# Editing a minibinder against a Knr4/Smi1-like protein

The target is the Knr4/Smi1-like domain-containing protein from Anaerotruncus sp. G3(2012).

Target sequence: MDIKSLMACIDILNGNHEIFSDGEVLGRCYRKYPGAGAAEIERISQKNQIVFAEDLKRFWMESNGLTFQSFGGTRFFSVEEVSDCLSALEGLLVKGVYPIAIFDDDTILIDGNRLGSGQYLFFGDISCLELFYPLDCSFGFFLERMIQLAGCKYWEPVPDAYVKPVSFLQD

Starting binder sequence: NKRRIERIERLIERLDRVMKKVIKNLSDEEKEEVMVVYNILKSYLEMILEELKQGRDKGISIVSFKLRMNVLKFLFKTKKKSKRN

Predicted structure:
Amino acid sequence: MDIKSLMACIDILNGNHEIFSDGEVLGRCYRKYPGAGAAEIERISQKNQIVFAEDLKRFWMESNGLTFQSFGGTRFFSVEEVSDCLSALEGLLVKGVYPIAIFDDDTILIDGNRLGSGQYLFFGDISCLELFYPLDCSFGFFLERMIQLAGCKYWEPVPDAYVKPVSFLQD
Amino acid sequence: NKRRIERIERLIERLDRVMKKVIKNLSDEEKEEVMVVYNILKSYLEMILEELKQGRDKGISIVSFKLRMNVLKFLFKTKKKSKRN
């Protein structure tokens, strides 16, 4: 996965990507942001005692967040927004876990304790930390797919009954 | 839009259930303070719920996310206050 190339493709996609949403055809704009400095990303990592995924750090250096105009509030967070969320959730999240995006009513979490597996993304309701479900992918894979889909969710809203949820609620 | 509604409804139910459980362990002064915040949060949740039921969902995701985090934080803080007593 080449994050730099992927972020460059957004300029071509802006204004040309249409999807149906609730029976409407929406013109699509992806809003990029100036890249964050590597030093600032590292400072926030150390301050919050979390390990950021490598592809996520590359993403922030290319664009400090990404907003999808197809769905109100659907976006990948800036590194500062992640830090703000962690402060707001102090004492509630399992150590090493951090939110990175919202897609409509779903929050995307990275479990920083699982980075070596390549399968560290989860989705769920931020108000119910006990019931998160695996996306079974890396950040780079997820980012590419969401750009291709203009922010449309590809996962089932209610997983099959035999999919076991993961709790990220601190004991 | 049905899933968004269900999630908000469940959160209202959780908020009410936790409040019933913890309020009996609070002093009168603590009850007054907690009830003010509870009423404000519930009012916002009900407003979001009504907007969703009427199909008005632009910008709701950002407001809903922040509100849901604040409700969770309130529930956790109130449970701690109840146990301290």

All structures and binding changes here are computed predictions, not measurements.

## Binder helix 3 beside target A88 to L92

The first trial makes the edit K73Q in the binder's helix 3. The variant is predicted to bind better than the starting design. The lysine only grazes target A88 and L92, whereas glutamine rests against L92 and hydrogen-bonds to the backbone of A88 and E90. Binder M69 also gains contact with target A88. A neutral amide pairs well with exposed backbone, which plausibly explains the gain. This variant becomes the reference, the best design so far, on which new edits are made and judged.

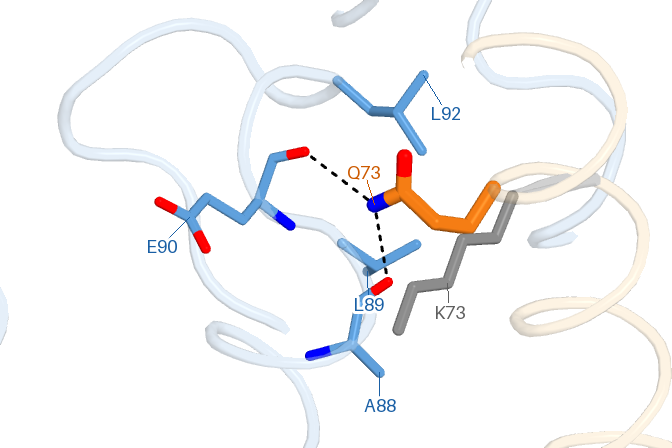
K73Q beside target A88, L89, E90 and L92, with the old side chain gray, the new one orange and target residues blue. Dashes in these pictures mark polar contacts in a single prediction; the text counts only contacts that most of the models share.

Q73L changes the same position, and the predicted call is worse. Leucine touches target A88, but its hydrocarbon side chain cannot make glutamine's hydrogen bonds. Farther off, binder R4 and R7 lose contacts with target D105 and D125, respectively. This site appears to reward polar pairing over simple nonpolar contact, and Q73 stays.

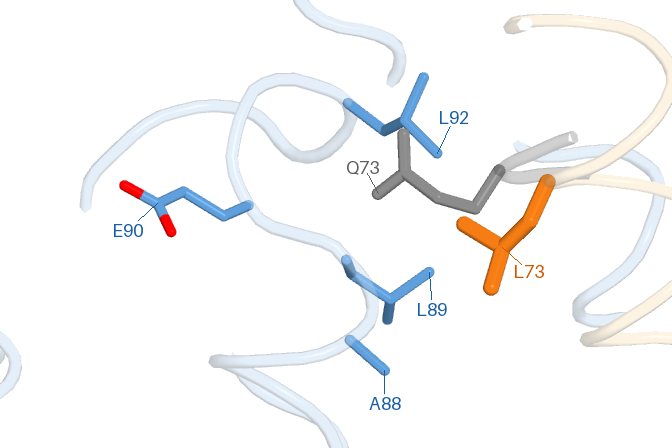
Q73L beside target A88, L89, E90 and L92.

## The target's acidic patch and neighboring nonpolar surface

If R3D goes ahead in helix 1, the reference is expected to be matched as a binder. Arginine forms a salt bridge with target D106 but also sits near the like-charged K153; aspartate merely brushes target P157 and V158. Meanwhile, binder R4 and R68 gain salt bridges to target D105 as binder R7 loses its bridges to D105 and D125. These exchanges may cancel out. The reference keeps R3.

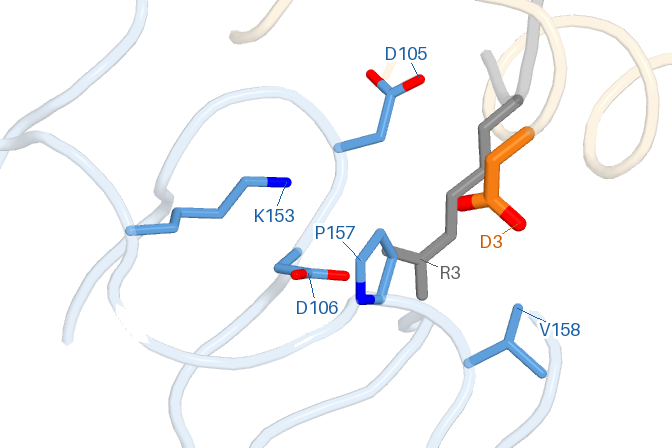
R3D with target D105, D106, K153, P157 and V158.

R68F, in helix 3, versus the reference: much weaker predicted binding. Arginine hydrogen-bonds to the backbone of target D105, pairs with D125 and lies against I126 and S127. Phenylalanine preserves only the packing, and binder M69 loses touch with target I126. The likely lesson is that a ring can fill this space but cannot replace a charged hydrogen-bond donor among aspartates. R68 stays.

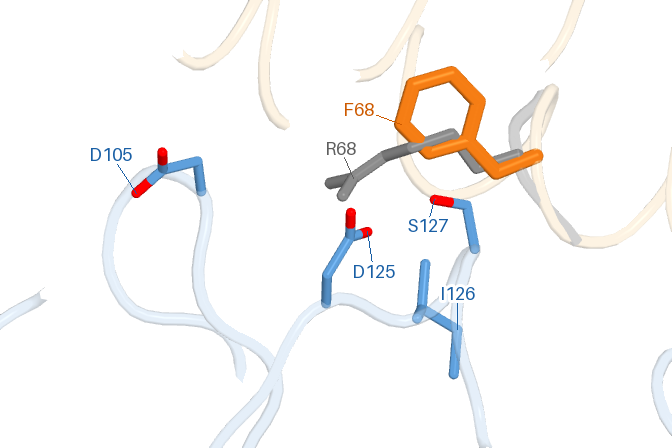
R68F among target D105, D125, I126 and S127.

The variant combining F65Y and F76E, both in helix 3, behaves in the model as a severely compromised binder. Like phenylalanine, tyrosine at 65 meets target F77, C85, I102, T107 and I126, and glutamate at 76 still touches target L92. Binder I62, M69 and L72 each lose some packing, although S61 gains a hydrogen bond to target D104. Both edits bring polar groups to largely nonpolar surfaces, where shedding water may be costly. Either could be responsible, and neither is kept.

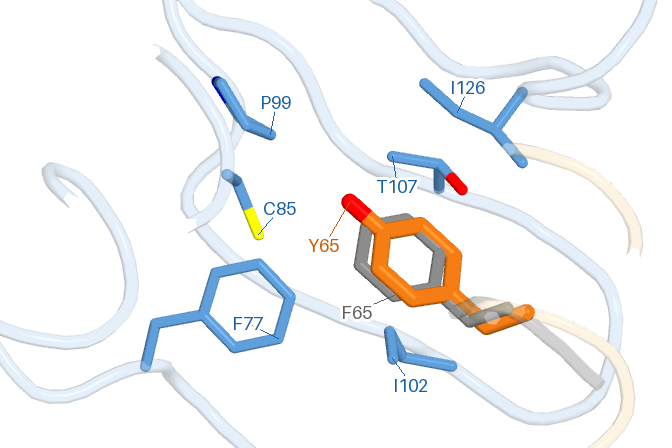
F65Y against target F77, C85, I102, T107 and I126.

For R7K in helix 1 with L72R in helix 3, the predicted call is far worse. Lysine at 7 retains salt bridges to target D105 and D106, but lacks arginine's bridge to D125 and its hydrogen bond to the D105 backbone. At 72, leucine contacts target S127 and L129; arginine trades L129 for L92, hydrogen-bonds to the S127 backbone and pairs with E130. Binder R68 also slips off target I126. Lysine's smaller charged head or crowding by the new arginine might outweigh the added bonds, but the trial cannot separate them. Both edits are dropped.

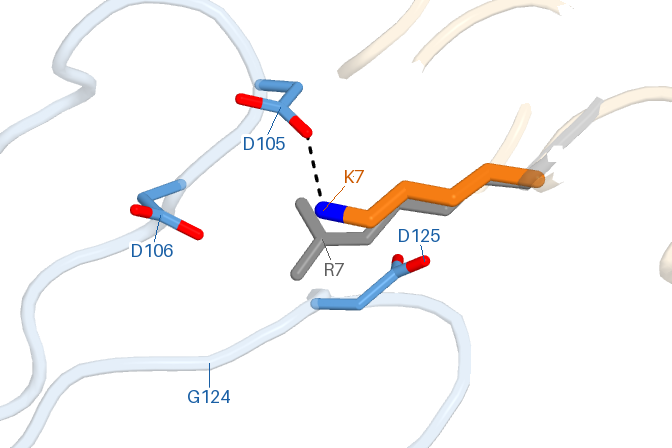
R7K near target D105, D106, G124 and D125.

## The margins of the interface

With R3Q in helix 1 and E50S in helix 2, the reference is predicted to be equaled. Glutamine gives up arginine's attraction to target D106 and its repulsion from K153, and hydrogen-bonds to the P157 backbone. Binder R68 gains a salt bridge to target D105, while neither side chain at 50 consistently reaches the target. Position 3 again looks tolerant, and the reference is unchanged.

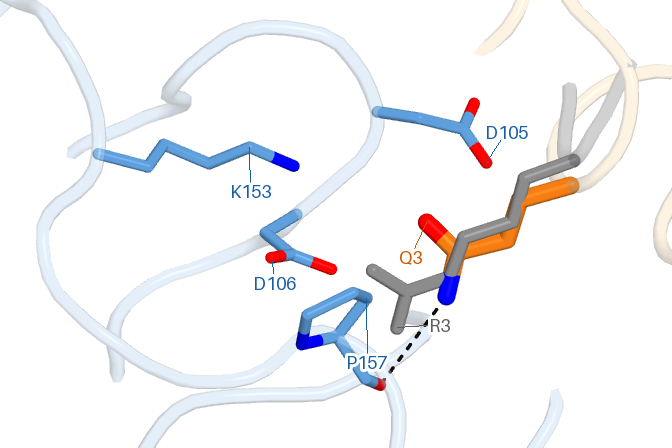
R3Q with target D105, D106, K153 and P157.

D57E, in the loop before helix 3, comes out weaker than the reference in prediction. Neither acid holds a lasting contact with the target. Nearby, binder S61 loses its hydrogen bond to the target D104 backbone, and binder I62 moves from target R75 and I102 to G73, while binder R14 and Q73 gain contacts. The longer side chain may shift the start of helix 3, an indirect effect at most. D57 stays.

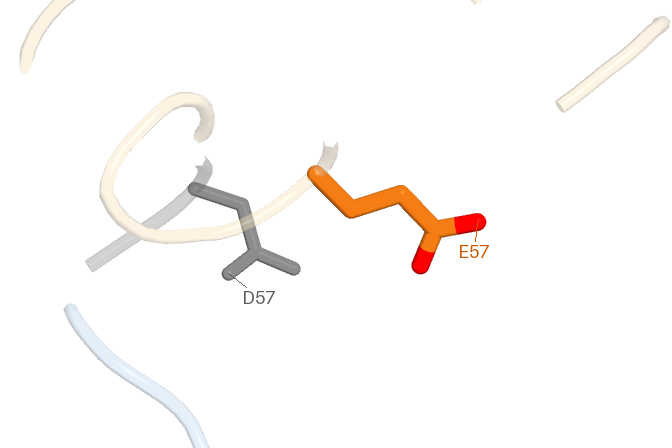
D57E, with no target residue close enough to draw.

The variant carrying V18T in helix 1 and I48V in helix 2 is modelled as a poorer binder. Neither position engages the target steadily, before or after. Binder I62 again exchanges target R75 and I102 for G73, binder M69 leaves target A88, and binder S61 gains a hydrogen bond to target D104. A more polar residue and a smaller one could disturb packing between the binder's helices, but the contacts do not establish the cause. The pair is set aside.

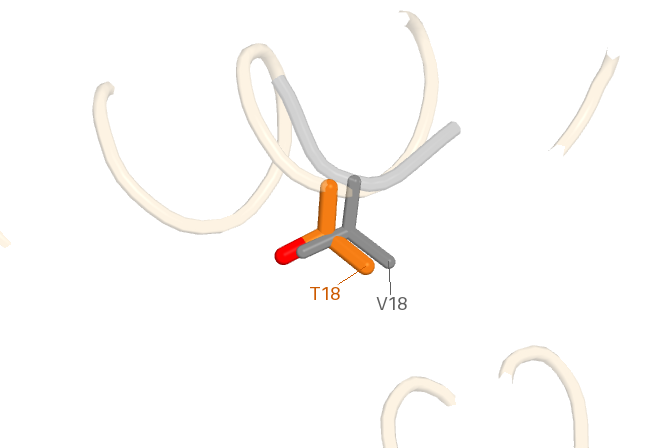
V18T, with no target residue within drawing range.

For the loop edit D57N, the computed call is no appreciable difference. Asparagine, like aspartate, makes no persistent target contact. It removes the charge while keeping the length, so the earlier glutamate result more likely reflects size or shape than charge. The reference stands.

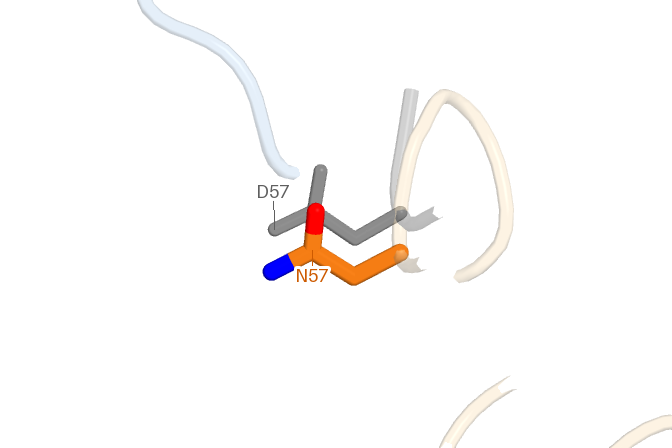
D57N, with no target residue near enough to show.

## Helices 1 and 3 around target D104 and S127

If S61A and L72V go ahead together in helix 3, the reference is predicted to be outperformed. Alanine keeps serine's packing against target G73 and D104 but gives up the hydrogen bond to the D104 backbone. Valine keeps leucine's contact with target S127 and no longer reaches L129. These losses do not explain a gain. Alanine's preference for helices or an easier fit for smaller side chains might contribute, but neither edit can be credited alone. Both join Q73 in the new reference.

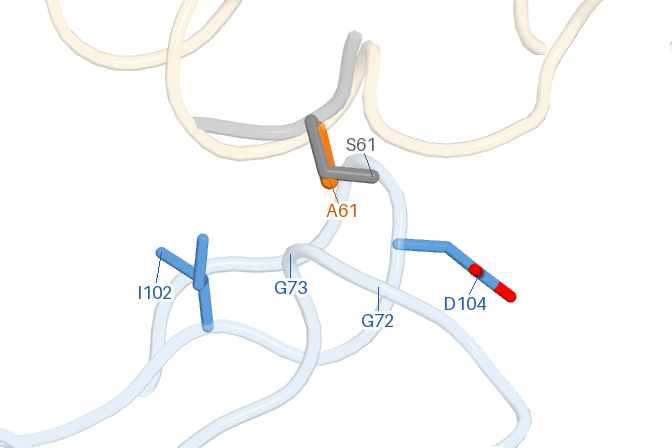
S61A beside target G72, G73, I102 and D104.

R68Q, in helix 3, versus this reference: predicted weaker. Glutamine touches only target I126, surrendering arginine's salt bridge to D125, its hydrogen bond to the D105 backbone and its packing against D105 and S127. Binder M69 again loses target I126. With aromatic and neutral polar replacements both falling short, the site appears to need arginine's reach and charge. R68 remains.

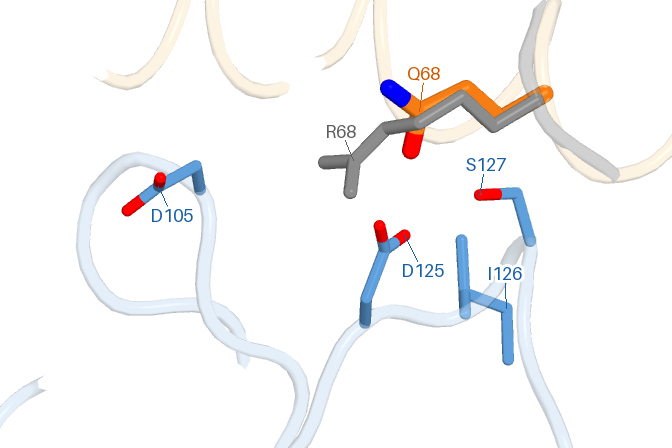
R68Q among target D105, D125, I126 and S127.

Variant I60M, also in helix 3, is modelled as a binder equivalent to the reference. Although it neighbors binder A61, neither isoleucine nor methionine settles against the target. Exchanging nonpolar residues here probably leaves the binding face undisturbed. The edit is not carried forward.

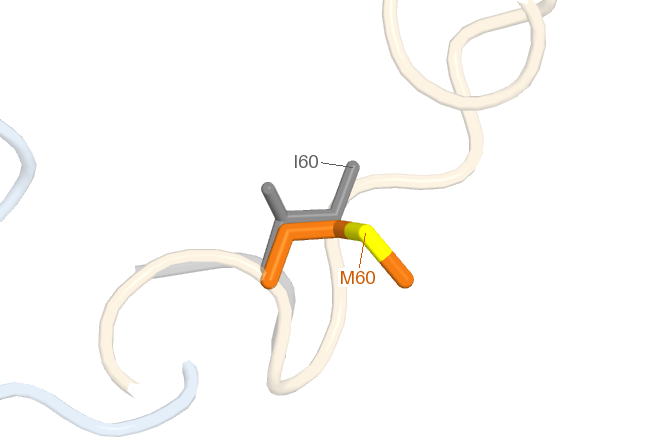
I60M, with no target residue close enough to appear.

R3N and L11V come together in helix 1, and the predicted call is far worse. Position 3 is marginal either way, skimming target D105 as arginine and P157 as asparagine. Leucine at 11 sits against target S127, whereas the shorter valine scarcely reaches S127 or D125. Binder R68 also loses contact with target I126. Earlier tolerance at position 3 casts suspicion on L11V, especially as valine is less comfortable in helices, but neither edit is tested alone. Both are discarded.

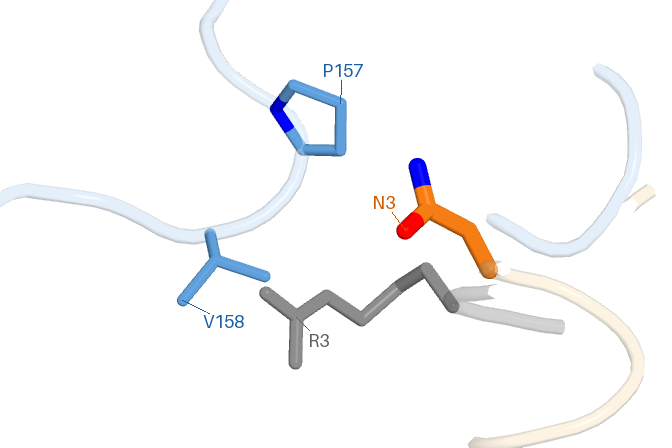
R3N near target P157 and V158.

## The binder's N-terminal edge

If N1S is made at the tip of the chain, predicted binding about matches the reference. Neither asparagine nor serine maintains contact with the target, so this polar exchange probably has little to act on. N1 stays.

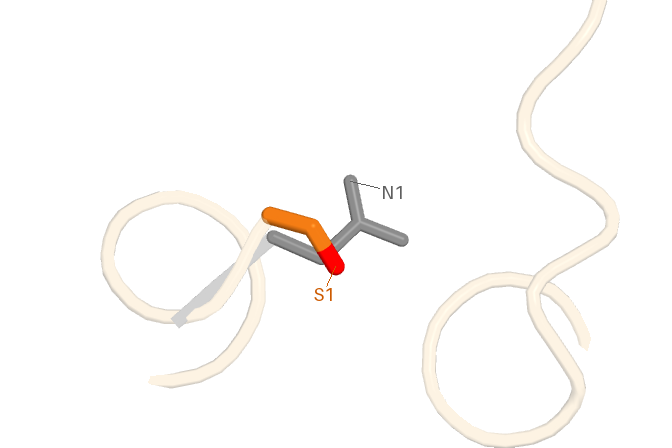
N1S, with no target residue near enough to draw.

## The interface as a whole

The best design overall carries K73Q, S61A and L72V, and is predicted to bind far better than the start, with a confidently modelled interface.

Final binder sequence: NKRRIERIERLIERLDRVMKKVIKNLSDEEKEEVMVVYNILKSYLEMILEELKQGRDKGIAIVSFKLRMNVVQFLFKTKKKSKRN

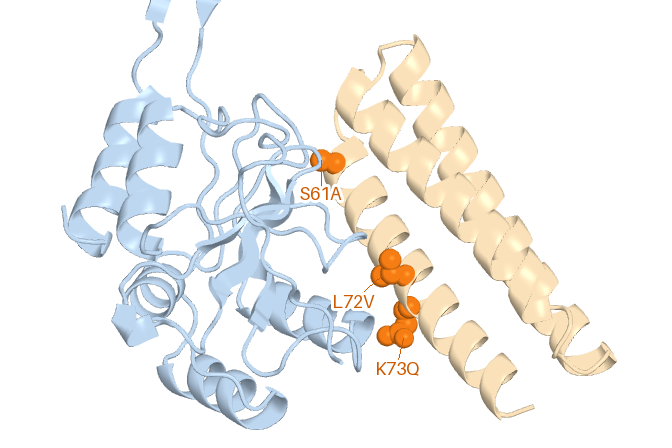
The final complex, with the target pale blue, the binder pale orange and side chains that differ from the start as orange spheres.

The predictions favor arginines facing the target's acidic patch of D104, D105, D106 and D125. Binder R4, R7 and R68 serve this role, with the clearest evidence for R68. Beside them, nonpolar binder I62, F65 and M69 cover the surface around target F77, C85, L89, I102 and I126, while binder F76 meets target L92 and binder L11 meets target S127. At binder position 73, the preference is for an amide that can reach the backbone of target A88 and E90. Compact alanine at 61 and valine at 72 are favored as a pair.

The predictions argue against removing the charge at binder position 68, placing leucine at 73 or lengthening D57 to glutamate. They also disfavor, as pairs, F65Y with F76E, R7K with L72R, R3N with L11V, and V18T with I48V, so even positions away from the target need care. The binder they favor keeps a nonpolar center on helix 3, flanked by arginines for the target's aspartates and a glutamine for its exposed backbone.